Nanobody substitutions against Branchiostoma glutathione transferase

The target, glutathione transferase from Branchiostoma: MAPKYKLTYFDVRARAEPTRLLFAAAGVEYEDVRVQRQDWEALKPTTPMGQLPLLEVDGVTLCQSMSIARFVARETGMDGMTRLERAQADAFVDELEELVPKLAGLLVFTTDETEKEEKAKALDKMIAEKLGRCEKLSGSEGHLVGNSLLWCDLVFYNIAYNIEELYKAGTLQSYPKLAKVYDTVKANPRIAKWVAERPAGQFNI

The starting nanobody, numbered sequentially along its chain: EVQLVESGGGLVQAGESLRLSCAASGSISVYNEVGWYRQPPGKQREGVAAIYAFGITKYAESVKGRFAISKANAKNTVYLQMNSLRPEDTAVYYCKVFRRMENYWGQGTQVTVSS

Backbone model:
């Protein structure tokens, strides 16, 4: 029987990975379609908003990476246990997602060595401000919000993974509550399995 | 820490071809930037070729059309194919990767092109 969900993105983690982590955490099967960059120009006009990722479900095509992730979080019961927890989770996601284009810009798209140095100084400041705020607001027992794994924890894990593995290892040492959230997500058996088995992709971000 | 080992250098005559290899101690798929640099006699190290994200390649103007960079992730190896070699291509060639805001270099391999 074909999976209910079909996720279409480039062959990278990037904007689709929060949704992939959600499916993994929930143990929900999906079709993970990975488009090659050379095929994108032909595919682009067929997409509703000229962008990837797309999620196809029940004959409907959904767009916008964080709208897709939020929808899947709701479908899998990971958007929040109460309406206020959902709002708090949304706030963490909105705050943290501002880091994503800066990380990608520096780590993937900047080739000039002087420009890398300038962007790294700006990114260090932004990381310190955002993680500092999230540290103050985070729960202390391994979840940003409440007592259960929510999509904000997975969004955080994904961003922190890129910081630790691709940018500056040891960053989380300054944020003990966030470090505990990271370790809690990392230790989740379904997440651990996905991270160990997921494709390397065409580039690392 | 990553270790890079270049090989394939040597003495060749102008017009001939040579292929350099750079073996990495770990997976090269974790690097969004891998490249080759060279240091000609008495000159500063200069960029030759690099692979960036999406397989985007960049070449120094002096080597465009003659050199080709590639990588084999399964073998953790970066290659530089050097065709139509000229005496001015004589240099020590270095492999480089960029990760965690640091450049990691190999020890270099000598390429000498006689006229």
């Amino acid at each position: 029987m074909a999976p209910k969900y079909k996720l279409t993105y480039f062959d990278v983690r990037a904007r689709a990975e929060p949704t992939r982590l959600l499916f993994a955490a929930a143990g929900v099967e999906y079709e993970d379609v990975r488009v090659q960059r050379q095929d994108w120009e032909a595919l682009k006009p067929t997409t509703p908003m000229g962008q990837l990722p797309l999620l196809e479900v029940d004959g409907v095509t959904l767009c916008q990476s964080m709208s897709i992730a939020r929808f899947v979080a709701r479908e899998t019961g990971m958007d929040g246990m109460t309406r206020l927890e959902r709002a708090q989770a949304d706030a963490f996601v909105d705050e943290l997602e501002e880091l994503v284009p800066k990380l990608a810009g520096l780590l993937v798209f900047t080739t000039d060595e002087t420009e890398k140095e300038e962007k790294a100084k700006a990114l260090d400041k932004m990381i310190a401000e955002k993680l500092g705020r999230c540290e103050k607001l985070s729960g202390s027992e391994g979840h940003l919000v409440g007592n259960s794994l929510l999509w904000c924890d997975l969004v955080f894990y994904n961003i922190a993974y890129n910081i630790e593995e691709l940018y500056k290892a040891g960053t989380l040492q300054s944020y003990p509550k966030l470090a505990k959230v990271y370790d809690t997500v990392k230790a989740n058996p379904r997440i651990a399995k996905w991270v160990a088995e997921r494709p390397a992709g065409q580039f690392n971000i | 820490e990553v270790q890079l080992v270049e090989s394939g250098g040597g003495l060749v005559q102008a017009g001939e071809s040579l292929r350099l290899s750079c073996a990495a101690s770990g997976s090269i798929s974790v690097y969004n930037e891998v490249g080759w640099y060279r240091q000609p006699p008495g000159k500063q190290r200069e960029g030759v070729a690099a692979i960036y994200a999406f397989g985007i390649t960049k070449y120094a103007e002096s080597v465009k059309g003659r050199f080709a960079i590639s990588k084999a992730n399964a073998k953790n190896t970066v290659y530089l194919q050097m065709n139509s070699l000229r005496p001015e291509d004589t240099a020590v060639y270095y492999c480089k990767v960029f990760r965690r805001m640091e450049n990691y270099w190999g020890q270099g391999t000598q390429v000498t092109v006689s006229s």

All structures and binding effects described here were predicted by computation, not measured.

1. F98→W, in the binder's CDR3, was predicted to boost binding. Phenylalanine had packed against target K116, and the larger indole kept that contact while also reaching target L107, probably covering more nonpolar surface. Elsewhere, binder N32 gained a hydrogen bond to the L107 backbone, and binder A53 lost contact with target V108. This variant became the parent.

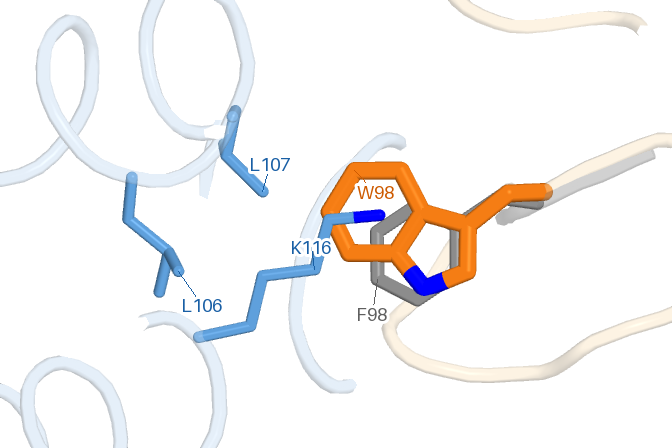
F98→W near target L106, L107 and K116, with the old side chain gray, the new one orange and target residues blue. These views use one predicted model apiece and draw its polar contacts as dashes; the description keeps to bonds found in a majority of the models.

2. With N32→Y in CDR1, predicted binding was much weaker. The asparagine had hydrogen-bonded to the backbones of target L107 and N204 and packed against N204. The variant could not be placed reliably on the target, but a bulky ring plausibly could not reproduce the small amide's bonds. The parent was kept.

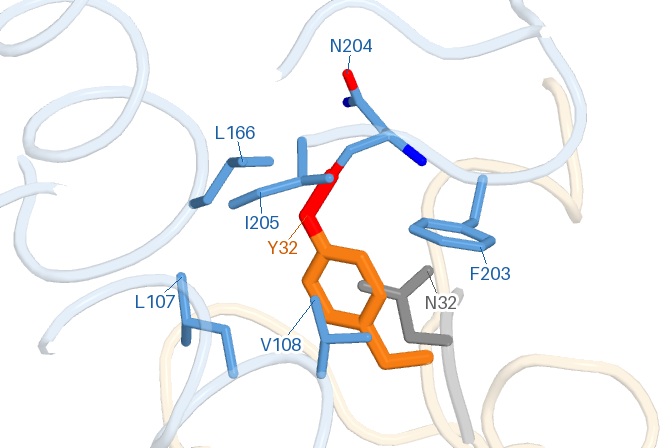
N32→Y with target L107, F203 and N204.

3. N32→F, paired with F54→G in CDR2, was predicted to destabilize the complex greatly. The pair removed both the hydrogen-bonding amide and a ring that had rested against target R37, F109 and F203. No trustworthy binding arrangement emerged, and either loss could have been responsible. Neither substitution was retained.

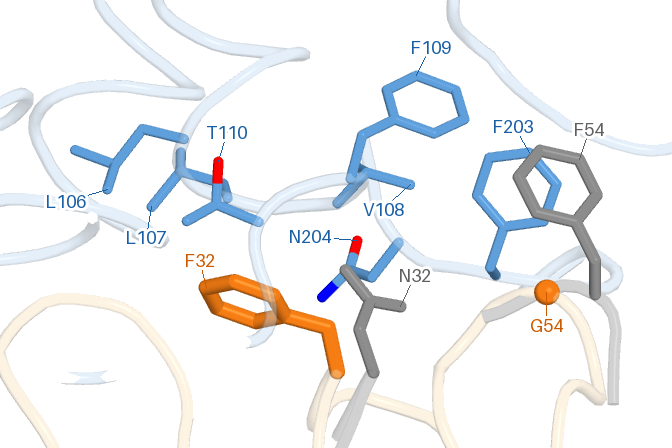
N32→F and F54→G laid onto the parent's pose, near target L107, F109, F203 and N204.

4. Combining K58→R in CDR2 with N103→F in CDR3 gave weaker predicted binding. Arginine preserved the lysine's hydrogen bond to target T111. Binder N103 had made no lasting contact, whereas phenylalanine lay against target E113, a charged and perhaps unsuitable partner for a nonpolar ring. Binder W98 also gained contact with target L106. These contacts did not clearly explain the decline, and the parent stayed.

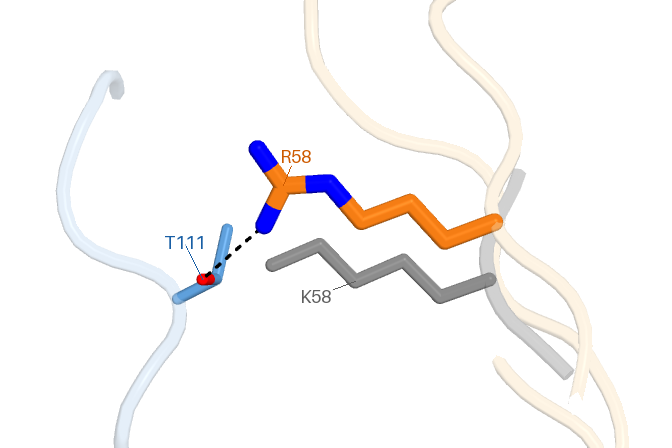
K58→R beside target T111.

5. N32→G together with F54→W was predicted to diminish binding. Glycine only grazed target L107, giving up the asparagine's hydrogen bonds. Tryptophan kept target R37 and F203, exchanged F109 for F10 and added a backbone hydrogen bond to R37. The bond to target N204 from binder V30 was replaced by one from S29. The gains may not have repaid the missing amide, though the two effects could not be separated. Both substitutions were dropped.

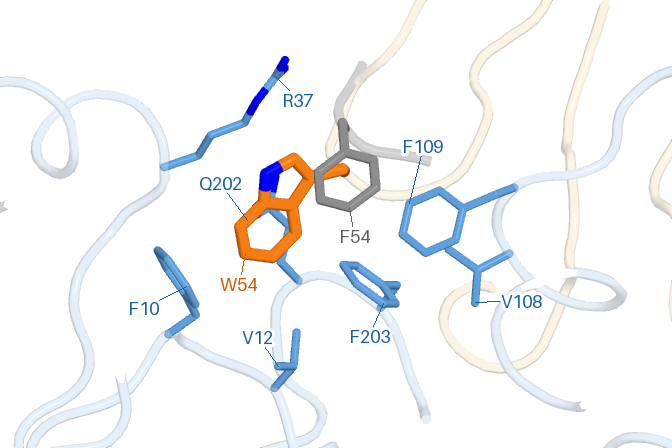
F54→W among target F10, R37, F109 and F203.

6. For F54→L with W98→Y, predicted binding was weaker. Leucine held on to target F109 and F203 but no longer reached R37. Tyrosine kept target K116 but lost L107, the contact tryptophan had introduced, and binder M101 also slipped away from K116. The smaller ring at 98 was a plausible cause, though it was not tested alone. The parent was unchanged.

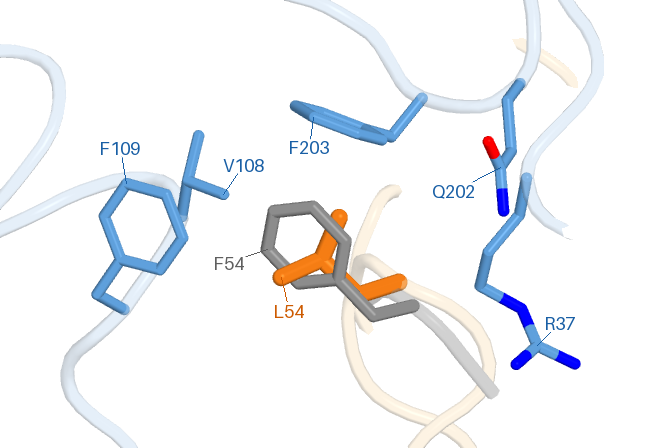
F54→L with target R37, V108, F109 and F203.

7. F54→L with R99→L in CDR3 was predicted to stabilize the complex greatly. As before, L54 kept target F109 and F203 and let go of R37. At position 99, an arginine hydrogen bond to the backbone of target E165 gave way to leucine packing against target L166. Burying two nonpolar side chains together may have been worth more than a polar bond that competes with water. Both substitutions joined W98 in the new parent.

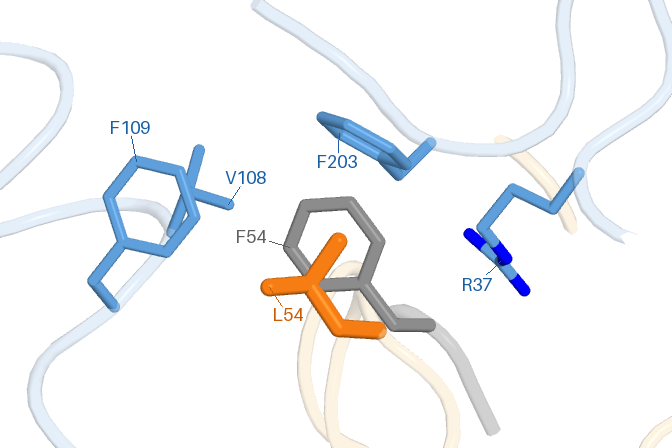
F54→L near target R37, F109 and F203.

8. Under N32→F and G55→F, the latter in CDR2, predicted binding became much weaker. F32 packed against target L107, L166, F203, N204 and I205 but lacked the asparagine's hydrogen bonds. F55 reached target R37 and Q202, where glycine had no steady partner. Meanwhile, binder L99 lost target L166, and binder S29 replaced V30 in bonding to target N204. The added bulk may have displaced useful contacts, and the parent was retained.

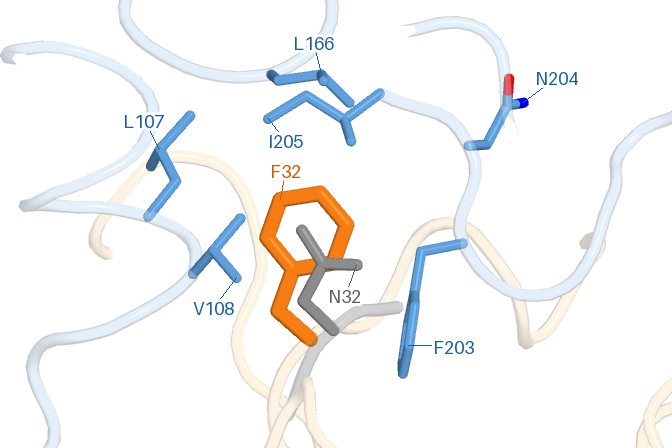
N32→F among target L107, L166, F203, N204 and I205.

9. S29→L in CDR1 with R100→F in CDR3 was predicted to diminish binding sharply. Serine had only brushed target A200 and N204. Arginine, by contrast, had packed along target E165, L166 and Y167, with a salt bridge to E165 and hydrogen bonds to the E165 and L166 backbones. The variant's position on the target was uncertain, but losing the arginine seemed the likelier cause. The pair was set aside.

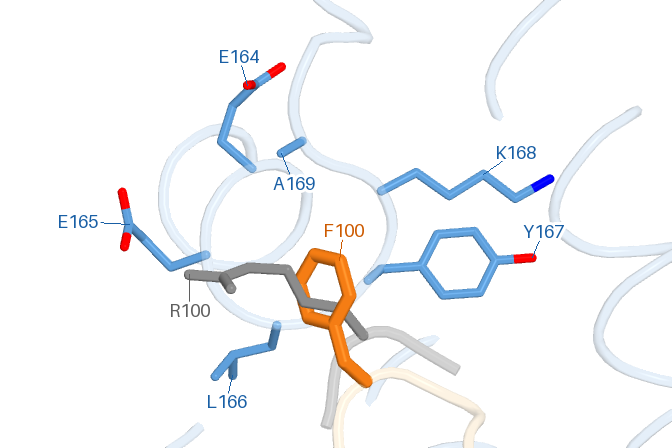
R100→F beside target E165, L166 and Y167.

10. N32→F on its own was predicted to destabilize the complex. The ring packed widely, against target L107, V108, L166, F203, N204 and I205, yet the asparagine's bonds to the L107 and N204 backbones were gone. Binder S29 again took over V30's bond to N204. Since every variant with tyrosine, phenylalanine or glycine here had fared worse, the site probably needed hydrogen bonding from a compact side chain more than extra packing. N32 stayed.

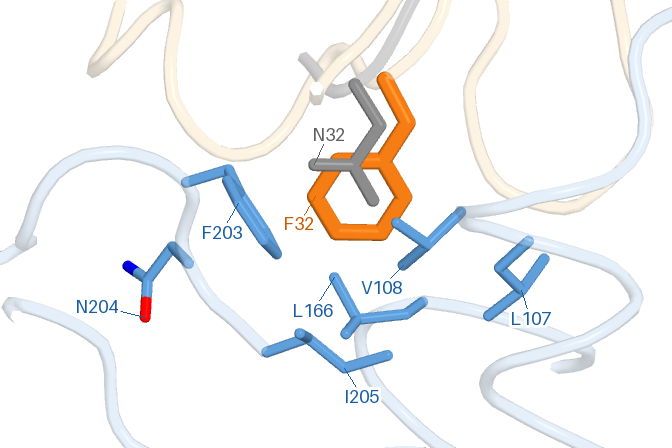
N32→F with target L107, V108, L166, F203, N204 and I205.

11. S29→A left predicted binding essentially unchanged. Serine had lightly touched target A200 and N204, and alanine just skimmed A200, suggesting that the hydroxyl contributed little. A new backbone hydrogen bond from binder L54 to target R37 brought no evident benefit. The parent kept its serine.

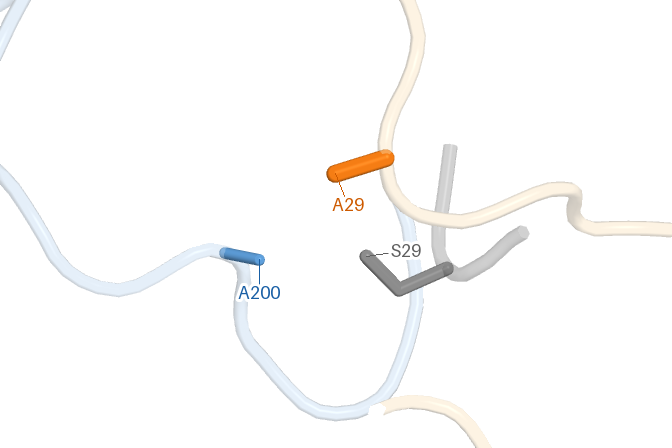
S29→A near target A200, with the parent laid onto the variant's pose.

12. Predicted binding was weaker with S29→H and R100→K. Histidine packed on target A200, which serine had scarcely reached. Lysine preserved the packing along target E165, L166 and Y167 and the main-chain bond to L166, but lost both the salt bridge and the hydrogen bond to E165. Positive charge alone therefore seemed insufficient, perhaps because arginine offers more reach and more hydrogen-bond donors, although H29 may have shared the blame. Neither was carried forward.

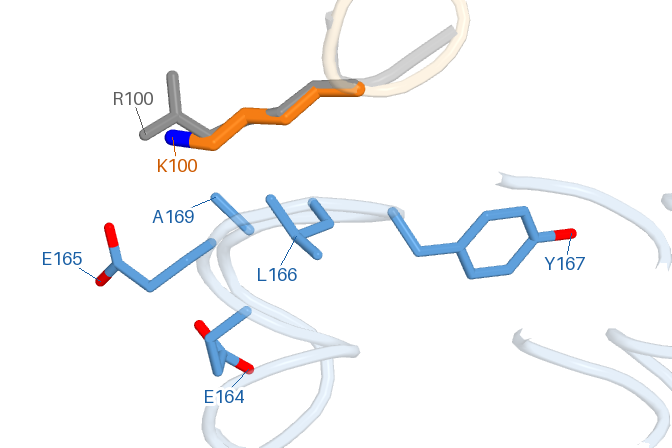
R100→K alongside target E165, L166 and Y167.

13. E33→R in CDR1 plus K58→Y was predicted to destabilize the complex severely. Glutamate had formed a salt bridge with target K116, despite sitting near the like-charged target E113, and lysine had hydrogen-bonded to target T111. No dependable pose was found. Reversing the charge might have eased repulsion from E113, but at the cost of repelling K116, and tyrosine's part could not be separated. The parent stood.

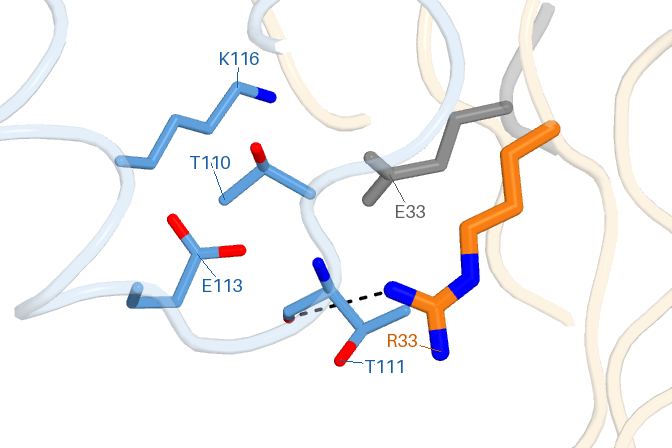
E33→R near target T111, E113 and K116.

14. V30→I in CDR1 with K58→H made little difference to predicted binding. Isoleucine kept the hydrogen bond to target N204, which used the binder's backbone and so needed no particular side chain. Histidine lost the lysine's bond to target T111 and made only glancing contact, while binder L54 gained a backbone bond to target R37. The T111 bond thus appeared dispensable, unless these other changes offset its loss. The pair was not adopted.

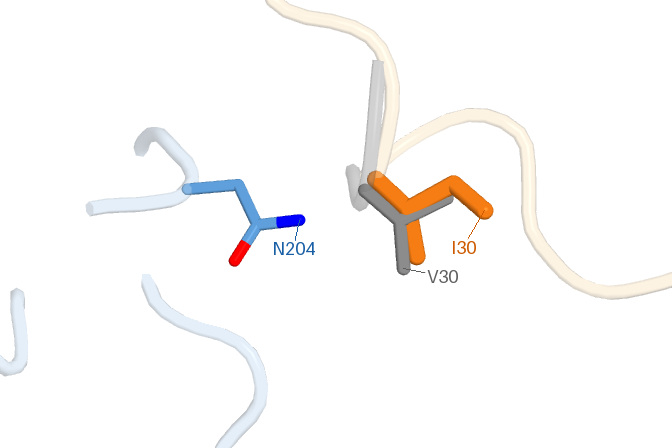
V30→I beside target N204.

15. L99→R, a return to the starting residue, was predicted to diminish binding. Arginine formed a salt bridge and a backbone hydrogen bond with target E165 but gave up leucine's packing on target L166. Because L54 remained, this isolated a benefit from L99, probably through nonpolar burial. The parent was kept.

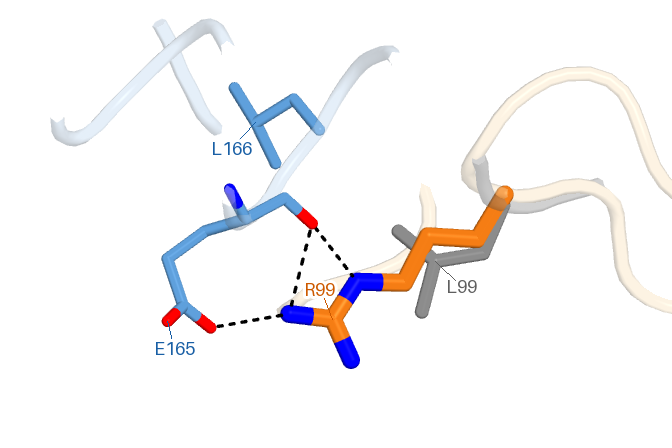
L99→R with target E165 and L166.

The best design was variant 7, carrying F54→L, F98→W and R99→L. It had a confidently modelled interface and much stronger predicted binding than the starting nanobody.

Its sequence: EVQLVESGGGLVQAGESLRLSCAASGSISVYNEVGWYRQPPGKQREGVAAIYALGITKYAESVKGRFAISKANAKNTVYLQMNSLRPEDTAVYYCKVWLRMENYWGQGTQVTVSS

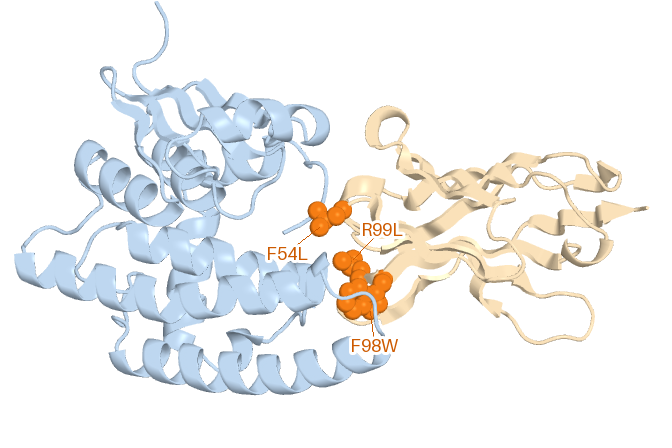
The final complex, with the target pale blue, the binder pale orange and side chains that differ from the start shown as orange spheres.

Against this target, the predictions favored nonpolar packing around a few well-placed polar side chains. In CDR3, they favored a large aromatic at binder position 98, spanning target L107 and K116, and leucine at 99 against target L166, with binder M101 resting on target L106 and Y167. Leucine at 54 sufficed to cover target F109 and F203, though its own benefit was not established.

The clearest polar preference was binder N32, bonding to the backbones of target L107 and N204. Binder R100 facing target E165, and binder E33 facing target K116, also appeared worth keeping, although each was only changed alongside another residue. Binder positions 29, 30 and 58 tolerated some modest changes without gain. The predictions argued against aromatics or glycine at 32, arginine at 99, and variants that disturbed the salt bridges at 33 and 100, even where a substitution brought new contacts.